The target was the copper chaperone PCu(A)C from Pseudomonadota.

Target sequence: MLRKVLTAALMAMSVNLPTLAADADQIDVLNPHVRAVPPTAAASAAFMVLNNRGDATALIGAQADVAAVTELHTHIHDQGIMRMRPVKRIPIPAHGKVELKPGGYHIMLIKLKKPLNPGNQVHLTLTFQDGSTKQLSIPVKMIHTGMKHHPMGQPMAH

Starting minibinder sequence: MSEEEIREEIRKLVRKVAENYGAGNVSPMFNARELVKKHPEYKGYVKEAYKEVMKEYPIQAKYMGGEFEDLVFNV

Structure prediction before any mutation:
Amino acid sequence: MLRKVLTAALMAMSVNLPTLAADADQIDVLNPHVRAVPPTAAASAAFMVLNNRGDATALIGAQADVAAVTELHTHIHDQGIMRMRPVKRIPIPAHGKVELKPGGYHIMLIKLKKPLNPGNQVHLTLTFQDGSTKQLSIPVKMIHTGMKHHPMGQPMAH
Amino acid sequence: MSEEEIREEIRKLVRKVAENYGAGNVSPMFNARELVKKHPEYKGYVKEAYKEVMKEYPIQAKYMGGEFEDLVFNV
Repeated sequence: MLRKVLTAALMAMSVNLPTLAADADQIDVLNPHVRAVPPTAAASAAFMVLNNRGDATALIGAQADVAAVTELHTHIHDQGIMRMRPVKRIPIPAHGKVELKPGGYHIMLIKLKKPLNPGNQVHLTLTFQDGSTKQLSIPVKMIHTGMKHHPMGQPMAH
Repeated sequence: MSEEEIREEIRKLVRKVAENYGAGNVSPMFNARELVKKHPEYKGYVKEAYKEVMKEYPIQAKYMGGEFEDLVFNV
């Protein structure tokens, strides 16, 4: 009688664990990279796609080994002029995604501690709305979206 | 505005692109993109200004050139 009760209790307890995943555990980070900048540059930016398999959350902070300060930014139109503006959070919809890209949301890396050359790695920690974190090692790249060697099956609308 | 005044204003905008790139601010690049979208007739002036300014900023040209061409000339 006692052994049967213990077995049932253990099985019930094990069923609940997957639904308690932290926000960071539900986020896939796709194509993360940092803009390569001239050696004298004081700042750069990180870009990525945040794909959320869970409930709605937000990116609320970031920290990078190569920068003294990080900020979350977006671009706005202000009387016909594009300007960057800091934001406290970047919303990530439930079962959806947000793109961090040039001209949109991005992570600013400010007061760079060392040069950012192509092929270098940046250690970046992301902090989400519930306080959970995700640690990344992401490459420094030259930003170039040209598709000069584009496969024939993919459209180029330009 | 005269043609020369237009070309000088475009040159100033492209110079601002190069100057802000090292600070991680690409807003001037997107403003150049918007100019070309609204005024396709100025695209040649933007290309001319780009060639001139990149001679003044050869290191920035190495890092930003692909991004500028893609965002501004491929609108």

All structures and binding effects were computational predictions, and none was measured.

## Mutant 1: Asp70→Glu

Asp70→Glu was predicted to bind far more weakly than the starting design. In the binder's fourth helix, Asp70 had hydrogen-bonded to and packed against target Thr145. The mutant could not be placed reliably. Glutamate kept the charge, so its extra length may have spoiled a short-range contact.

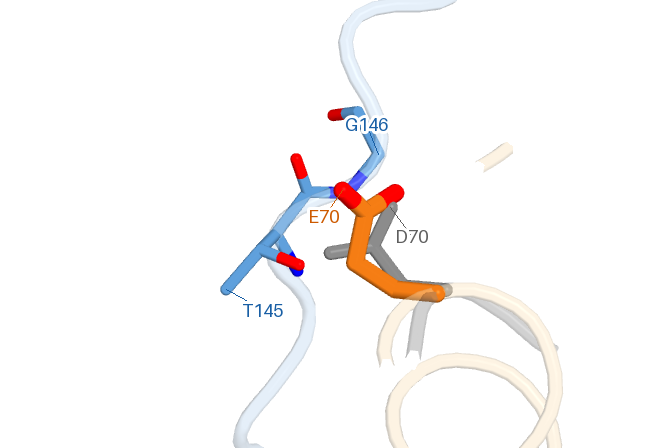
Asp70→Glu overlaid on the earlier pose near target Thr145 and Gly146, with the old side chain gray, the new one orange and target residues blue. Dashes in these pictures mark polar contacts in a single prediction; the text goes by what most predictions agree on, which may be fewer bonds.

## Mutant 2: Gly24→Val, Tyr63→Phe

Against the starting design, Gly24→Val with Tyr63→Phe was predicted to leave a poorer binder. Loop residue Gly24 had grazed target Arg35, Ala43 and Met84, while Tyr63, in helix 4, had lain against target Ala36 through Pro39 and Met142. No dependable pose emerged. Valine may have crowded the loop, but the substitutions were not separated.

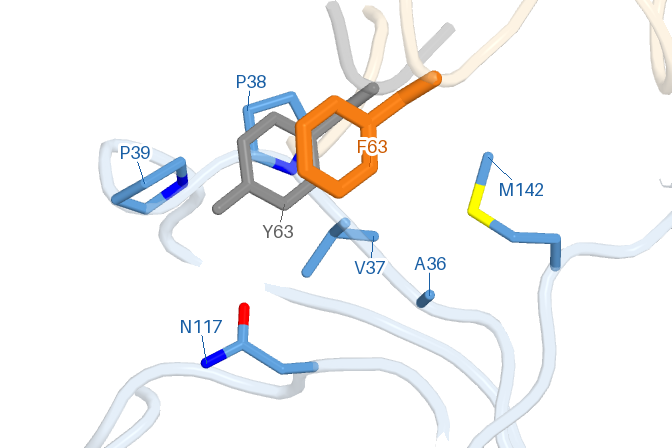
Tyr63→Phe beside target Ala36 through Pro39, Asn117 and Met142.

## Mutant 3: Ala23→Glu, Glu67→Asp

Ala23→Glu with Glu67→Asp was a much weaker predicted binder. Ala23, in helix 1, had brushed target Ala43 and Met108. Glu67, in helix 4, had formed a salt bridge with target Arg35 and both packed on and backbone-bonded to target Ile143. The pose became uncertain, perhaps from a charge near nonpolar residues, a shortened acid, or both.

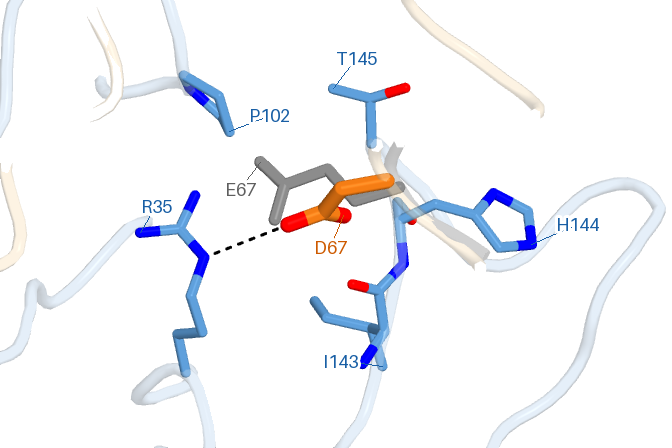
Glu67→Asp near target Arg35 and Ile143.

## Mutant 4: Gly22→Lys, Phe30→Leu

Modelled binding of Gly22→Lys with Phe30→Leu was stronger than that of the starting design. Lys22, in helix 1, kept glycine's backbone hydrogen bond to target Ala42. In helix 2, Leu30 retained phenylalanine's packing on target Met82 and Gly103 but traded Pro102 for His75. The smaller hydrophobe may have fitted better, though neither substitution was isolated. This mutant became the current lead.

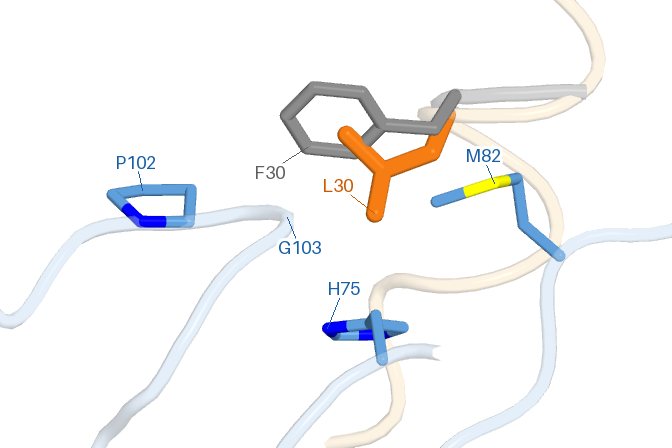
Phe30→Leu among target His75, Met82, Pro102 and Gly103.

## Mutant 5: Ser27→Ala, Asn31→Asp

Against the current lead, Ser27→Ala with Asn31→Asp was predicted to leave a far poorer binder. In helix 2, Ser27 had hydrogen-bonded to target His75 and the Met84 backbone, and Asn31 to the target Met82 backbone. No convincing complex formed. Alanine lacks the hydroxyl and aspartate lacks the amide donor, so either could have undone this pairing with the target's strands.

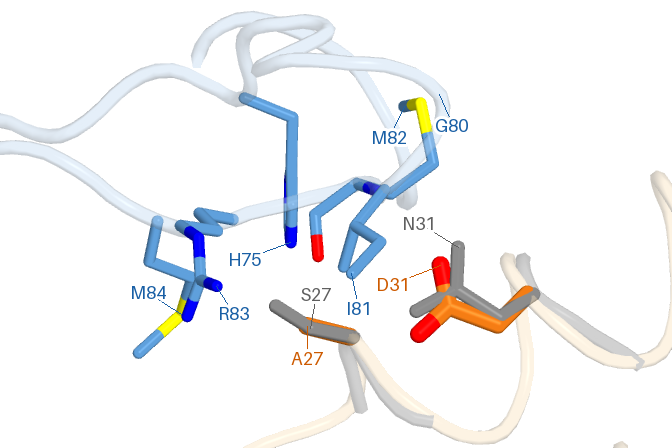
Ser27→Ala and Asn31→Asp overlaid on the earlier pose near target His75, Met82 and Met84.

## Mutant 6: Lys62→Leu, Glu67→Lys

Lys62→Leu with Glu67→Lys was a much weaker binder in the model. Lys62, in helix 4, had only skimmed target Met142, whereas Glu67 had paired with target Arg35. The binder's placement was unresolved. A positive charge facing arginine seemed the likelier cause.

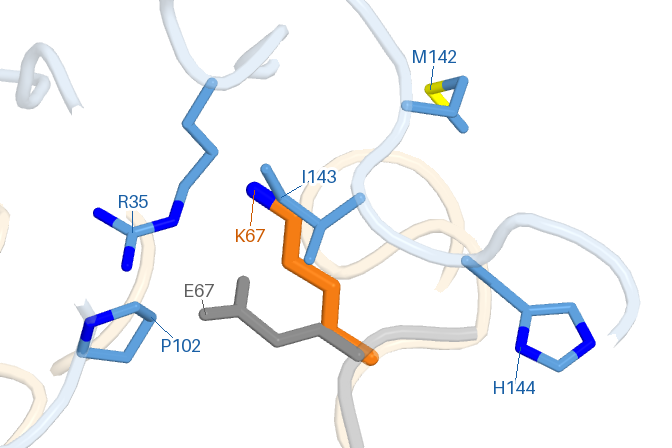
Glu67→Lys overlaid on the earlier pose near target Arg35 and Ile143.

## Mutant 7: Leu30→Pro, Tyr63→Lys

Predicted binding of Leu30→Pro with Tyr63→Lys was far below that of the current lead. Leu30 had rested on target His75, Met82 and Gly103, and Tyr63 on target Ala36 through Pro38 and Met142. No pose was trustworthy. Proline could have distorted helix 2, while lysine replaced a ring with a charge on a nonpolar patch.

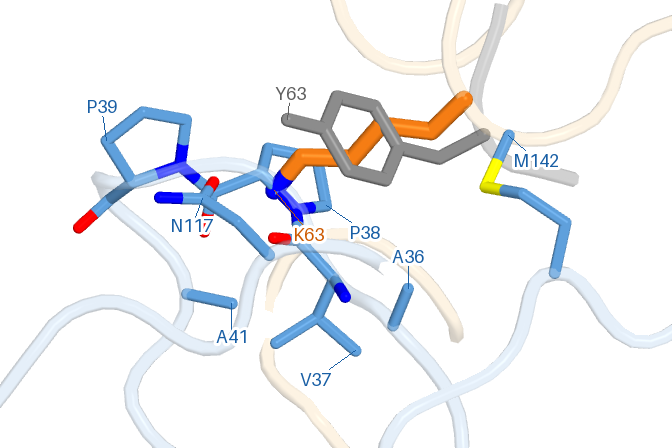
Tyr63→Lys overlaid on the earlier pose near target Val37, Pro38 and Met142.

## Mutant 8: Val26→Ile

Val26→Ile was predicted to make a better binder than the current lead. In helix 2, valine had scarcely reached target Arg35 and His75. Isoleucine packed on target His75 and Pro102, suggesting that its extra carbon filled a gap. Elsewhere, binder Gln60 replaced Ile59 against target Pro38, and binder Tyr63 gained a hydrogen bond to target Asn117. The substitution was carried forward.

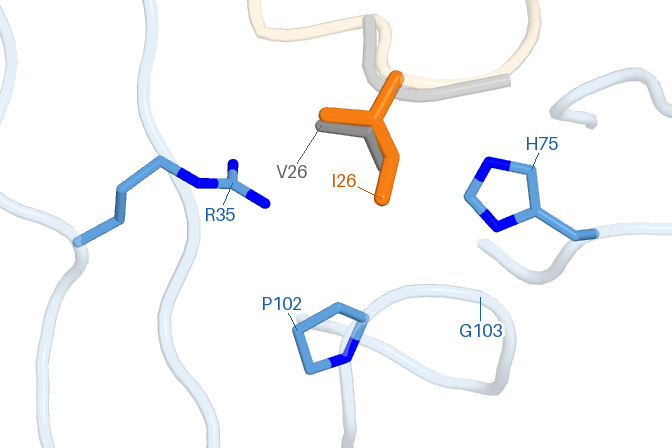
Val26→Ile near target Arg35, His75 and Pro102.

## Mutant 9: Ile26→Glu, Leu71→Ile

Ile26→Glu with Leu71→Ile was a far weaker predicted binder. Ile26 had fitted against target His75 and Pro102, while binder Leu71 had made only glancing contact with target Pro102 and Thr145. The model found no reliable arrangement, plausibly because a carboxylate had entered a snug packing site.

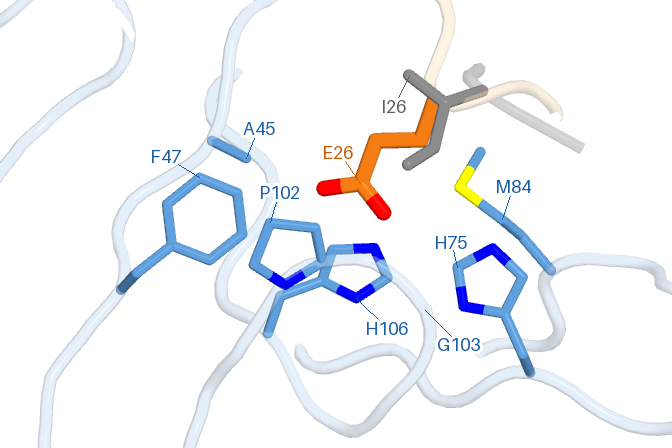
Ile26→Glu near target Phe47, His75, Met84 and Pro102.

## Mutant 10: Lys22→Glu, Glu67→Asp

Computed binding of Lys22→Glu with Glu67→Asp was much weaker than that of the current lead, and the pose was doubtful. Lys22 had bonded to target Ala42 through its backbone, which glutamate could in principle also do. Suspicion fell on Asp67, shared with mutant 3, although the charge reversal could have contributed.

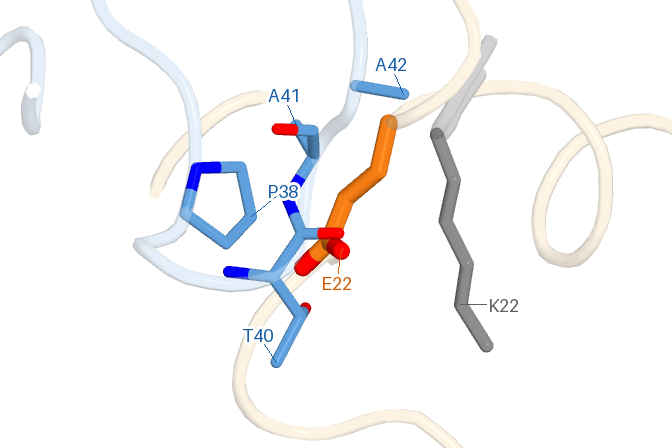
Lys22→Glu overlaid on the earlier pose near target Thr40, Ala41 and Ala42.

## Mutant 11: Gln60→Leu, Tyr63→Phe

Against the current lead, Gln60→Leu with Tyr63→Phe was predicted to give a better binder. Leu60, in helix 4, packed on target Pro38 as glutamine had. Phe63 kept the packing on target Ala36 through Pro38 and Met142 but lost the hydrogen bond to target Asn117. Together they probably suited this nonpolar patch better, which also pointed to Val24 as mutant 2's problem. Both substitutions joined the lead.

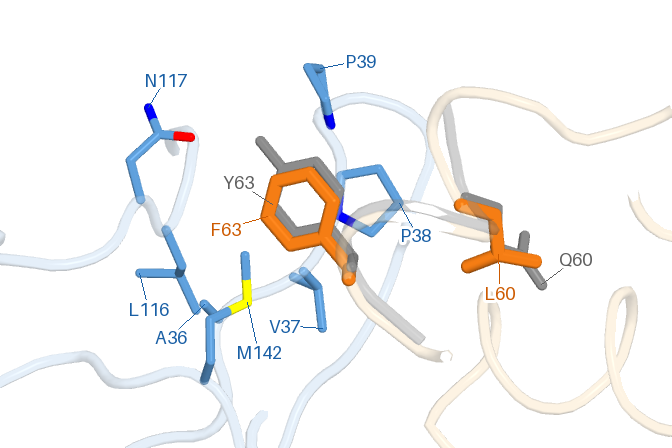
Gln60→Leu and Tyr63→Phe near target Pro38, Asn117 and Met142.

## Mutant 12: Glu67→Asp

Glu67→Asp alone was a much weaker binder in the prediction. Aspartate kept the salt bridge to target Arg35 and the packing on target Ile143, and binder Leu71 gained packing on target Pro102. However, the backbone hydrogen bond to target Ile143 disappeared. Glutamate's length apparently let the salt bridge and backbone bond coexist.

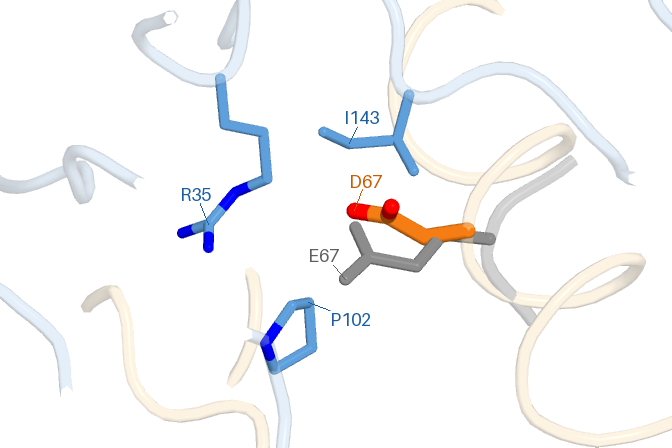
Glu67→Asp beside target Arg35, Pro102 and Ile143.

## Mutant 13: Leu30→Ile, Glu67→Asp

Modelled binding of Leu30→Ile with Glu67→Asp was far weaker than that of the current lead. No credible pose remained to show whether isoleucine could replace leucine against target His75, Met82 and Gly103. Asp67 had been costly alone, so little could be inferred about Ile30.

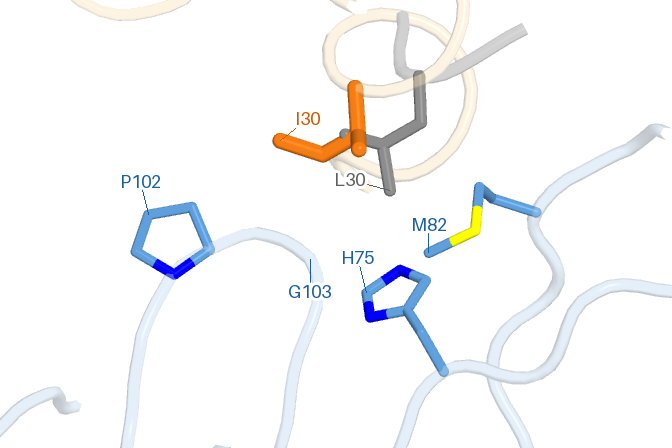
Leu30→Ile near target His75, Met82 and Gly103.

## Mutant 14: Ile26→Ser, Phe63→Ser

Ile26→Ser with Phe63→Ser was predicted to leave a much poorer binder, and its position on the target was uncertain. Small polar serines probably could not replace the packing of Ile26 on target His75 and Pro102, or of Phe63 on target Ala36 through Pro38 and Met142.

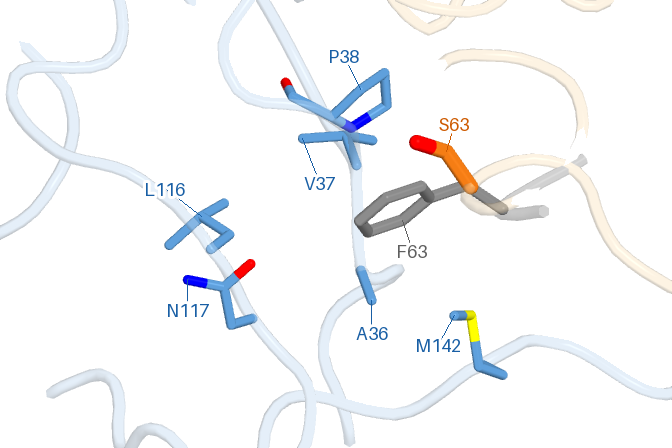
Phe63→Ser overlaid on the earlier pose near target Val37, Pro38 and Met142.

## Mutant 15: Leu30→Lys, Phe63→Tyr

Leu30→Lys with Phe63→Tyr was a far weaker predicted binder. Lys30 still touched target Met82 and Gly103 but lost His75, while Tyr63 regained the bond to target Asn117. Binder Glu67 lost its backbone bond to target Ile143, and binder Asp70 its packing on target His144. Earlier leads had tolerated Tyr63, making lysine the likelier culprit.

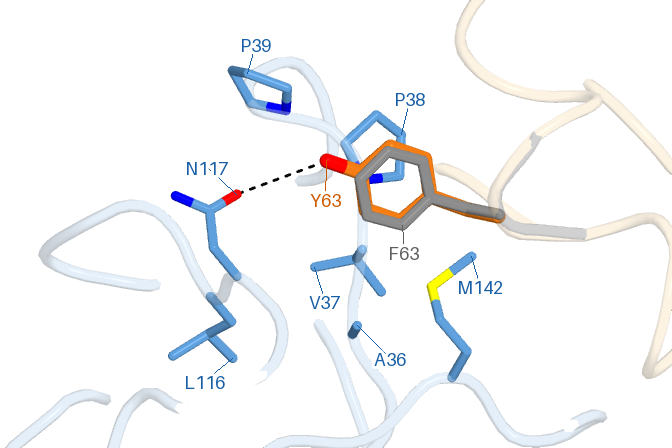
Phe63→Tyr near target Pro38, Asn117 and Met142.

## Mutant 16: Ser27→Lys

Computed binding of Ser27→Lys was much weaker than that of the current lead. Serine had hydrogen-bonded to target His75 and the Met84 backbone while lying against target Arg83. No firm pose was obtained. Lysine was probably too long for these close bonds, and its charge may have been unwelcome near arginine.

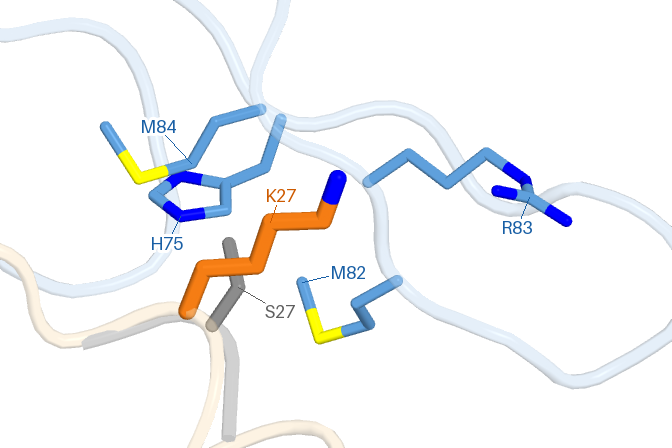
Ser27→Lys near target His75, Arg83 and Met84.

## Mutant 17: Ile26→Met, Leu71→Val

Against the current lead, Ile26→Met with Leu71→Val was predicted to leave a far poorer binder. Met26 packed on target Arg35 instead of His75 and Pro102, and Val71 made no steady contact. Binder Phe63 gained target Pro39, but Ser27 lost target Arg83 and Glu67 lost its backbone bond to target Ile143. Shape may have mattered as much as hydrophobicity at position 26, though Val71 could have shared the blame.

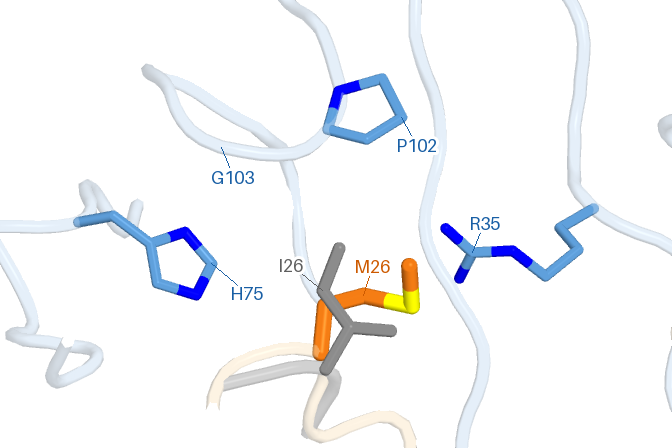
Ile26→Met near target Arg35, His75 and Pro102.

## Mutant 18: Lys22→Gln

Lys22→Gln was about as effective a binder as the current lead in the model. Glutamine kept the backbone bond to target Ala42, added a hydrogen bond to target Thr40 and packed on target Ala41. The contacts did not explain the lack of gain. Lys22 was retained.

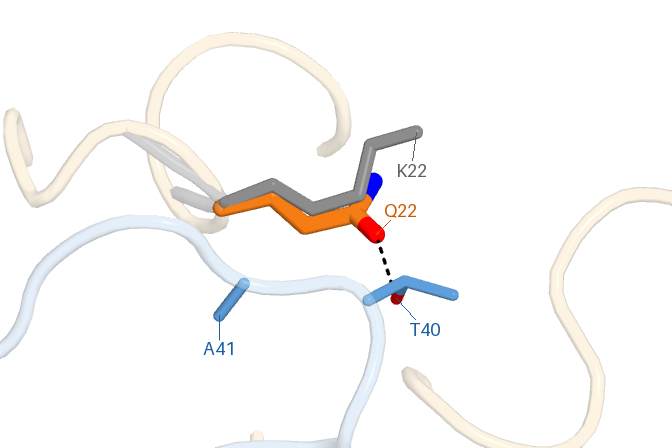
Lys22→Gln beside target Thr40 and Ala41.

## Mutant 19: Gly66→Tyr

Predicted binding of Gly66→Tyr was weaker than that of the current lead. In helix 4, glycine had lightly touched target Ile143 and His144. Tyrosine packed on target His144 and Pro155 and hydrogen-bonded to the Gln154 backbone, while binder Lys22 gained target Ala41. However, binder Ser27 lost target Arg83, Phe63 lost target Met142, and Glu67 lost its backbone bond to target Ile143. The ring may have pushed the binder out of position.

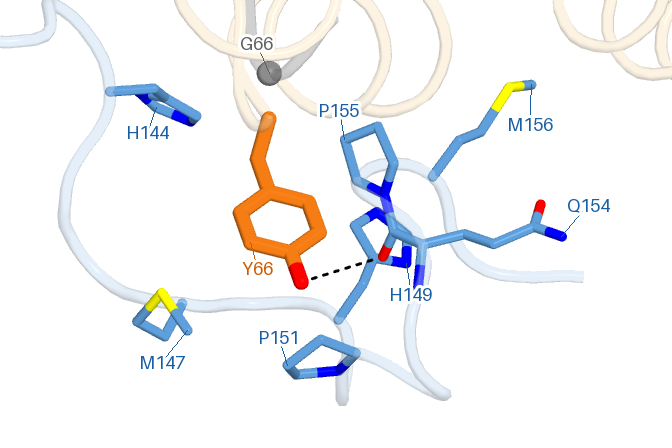
Gly66→Tyr near target His144, Gln154 and Pro155.

## What the predictions favored

Mutant 11 was the best design overall, carrying Gly22→Lys, Val26→Ile, Phe30→Leu, Gln60→Leu and Tyr63→Phe. It had a confidently modelled interface and was predicted to bind far better than the starting design.

Final sequence: MSEEEIREEIRKLVRKVAENYKAGNISPMLNARELVKKHPEYKGYVKEAYKEVMKEYPILAKFMGGEFEDLVFNV

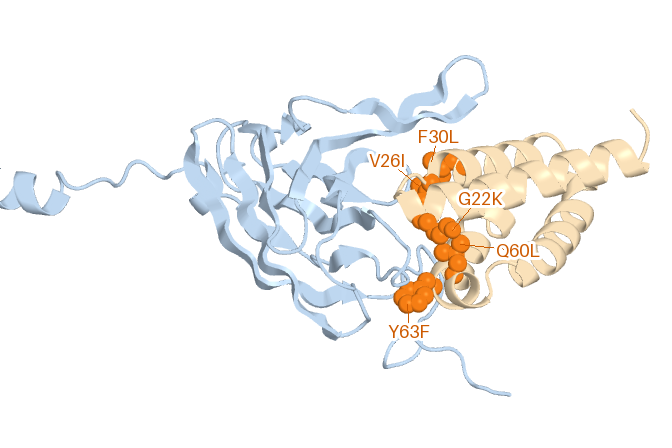
The final complex, with the target pale blue, the binder pale orange and side chains that differ from the start as orange spheres.

The predictions favored two hydrophobic patches on the binder: Ile26 and Leu30 against target His75, Met82, Pro102 and Gly103, and Leu60 and Phe63 against the target's Pro38 loop and Met142. Binder Tyr21 and Asn25 also rested on target Arg35 and Met84, respectively.

Polar anchors appeared to need exact reach: binder Ser27 and Asn31 for the target's His75 and Met82 to Met84 strands, Glu67 for target Arg35 and Ile143, and Asp70 for target Thr145. Binder position 22 bonded through its backbone and accepted lysine or glutamine.

The predictions argued against resizing the acids, enlarging Ser27, putting charged or small polar residues into the hydrophobic patches, and adding bulk at Gly66 or possibly Gly24. New contacts did not pay when the backbone bond to target Ile143 was lost.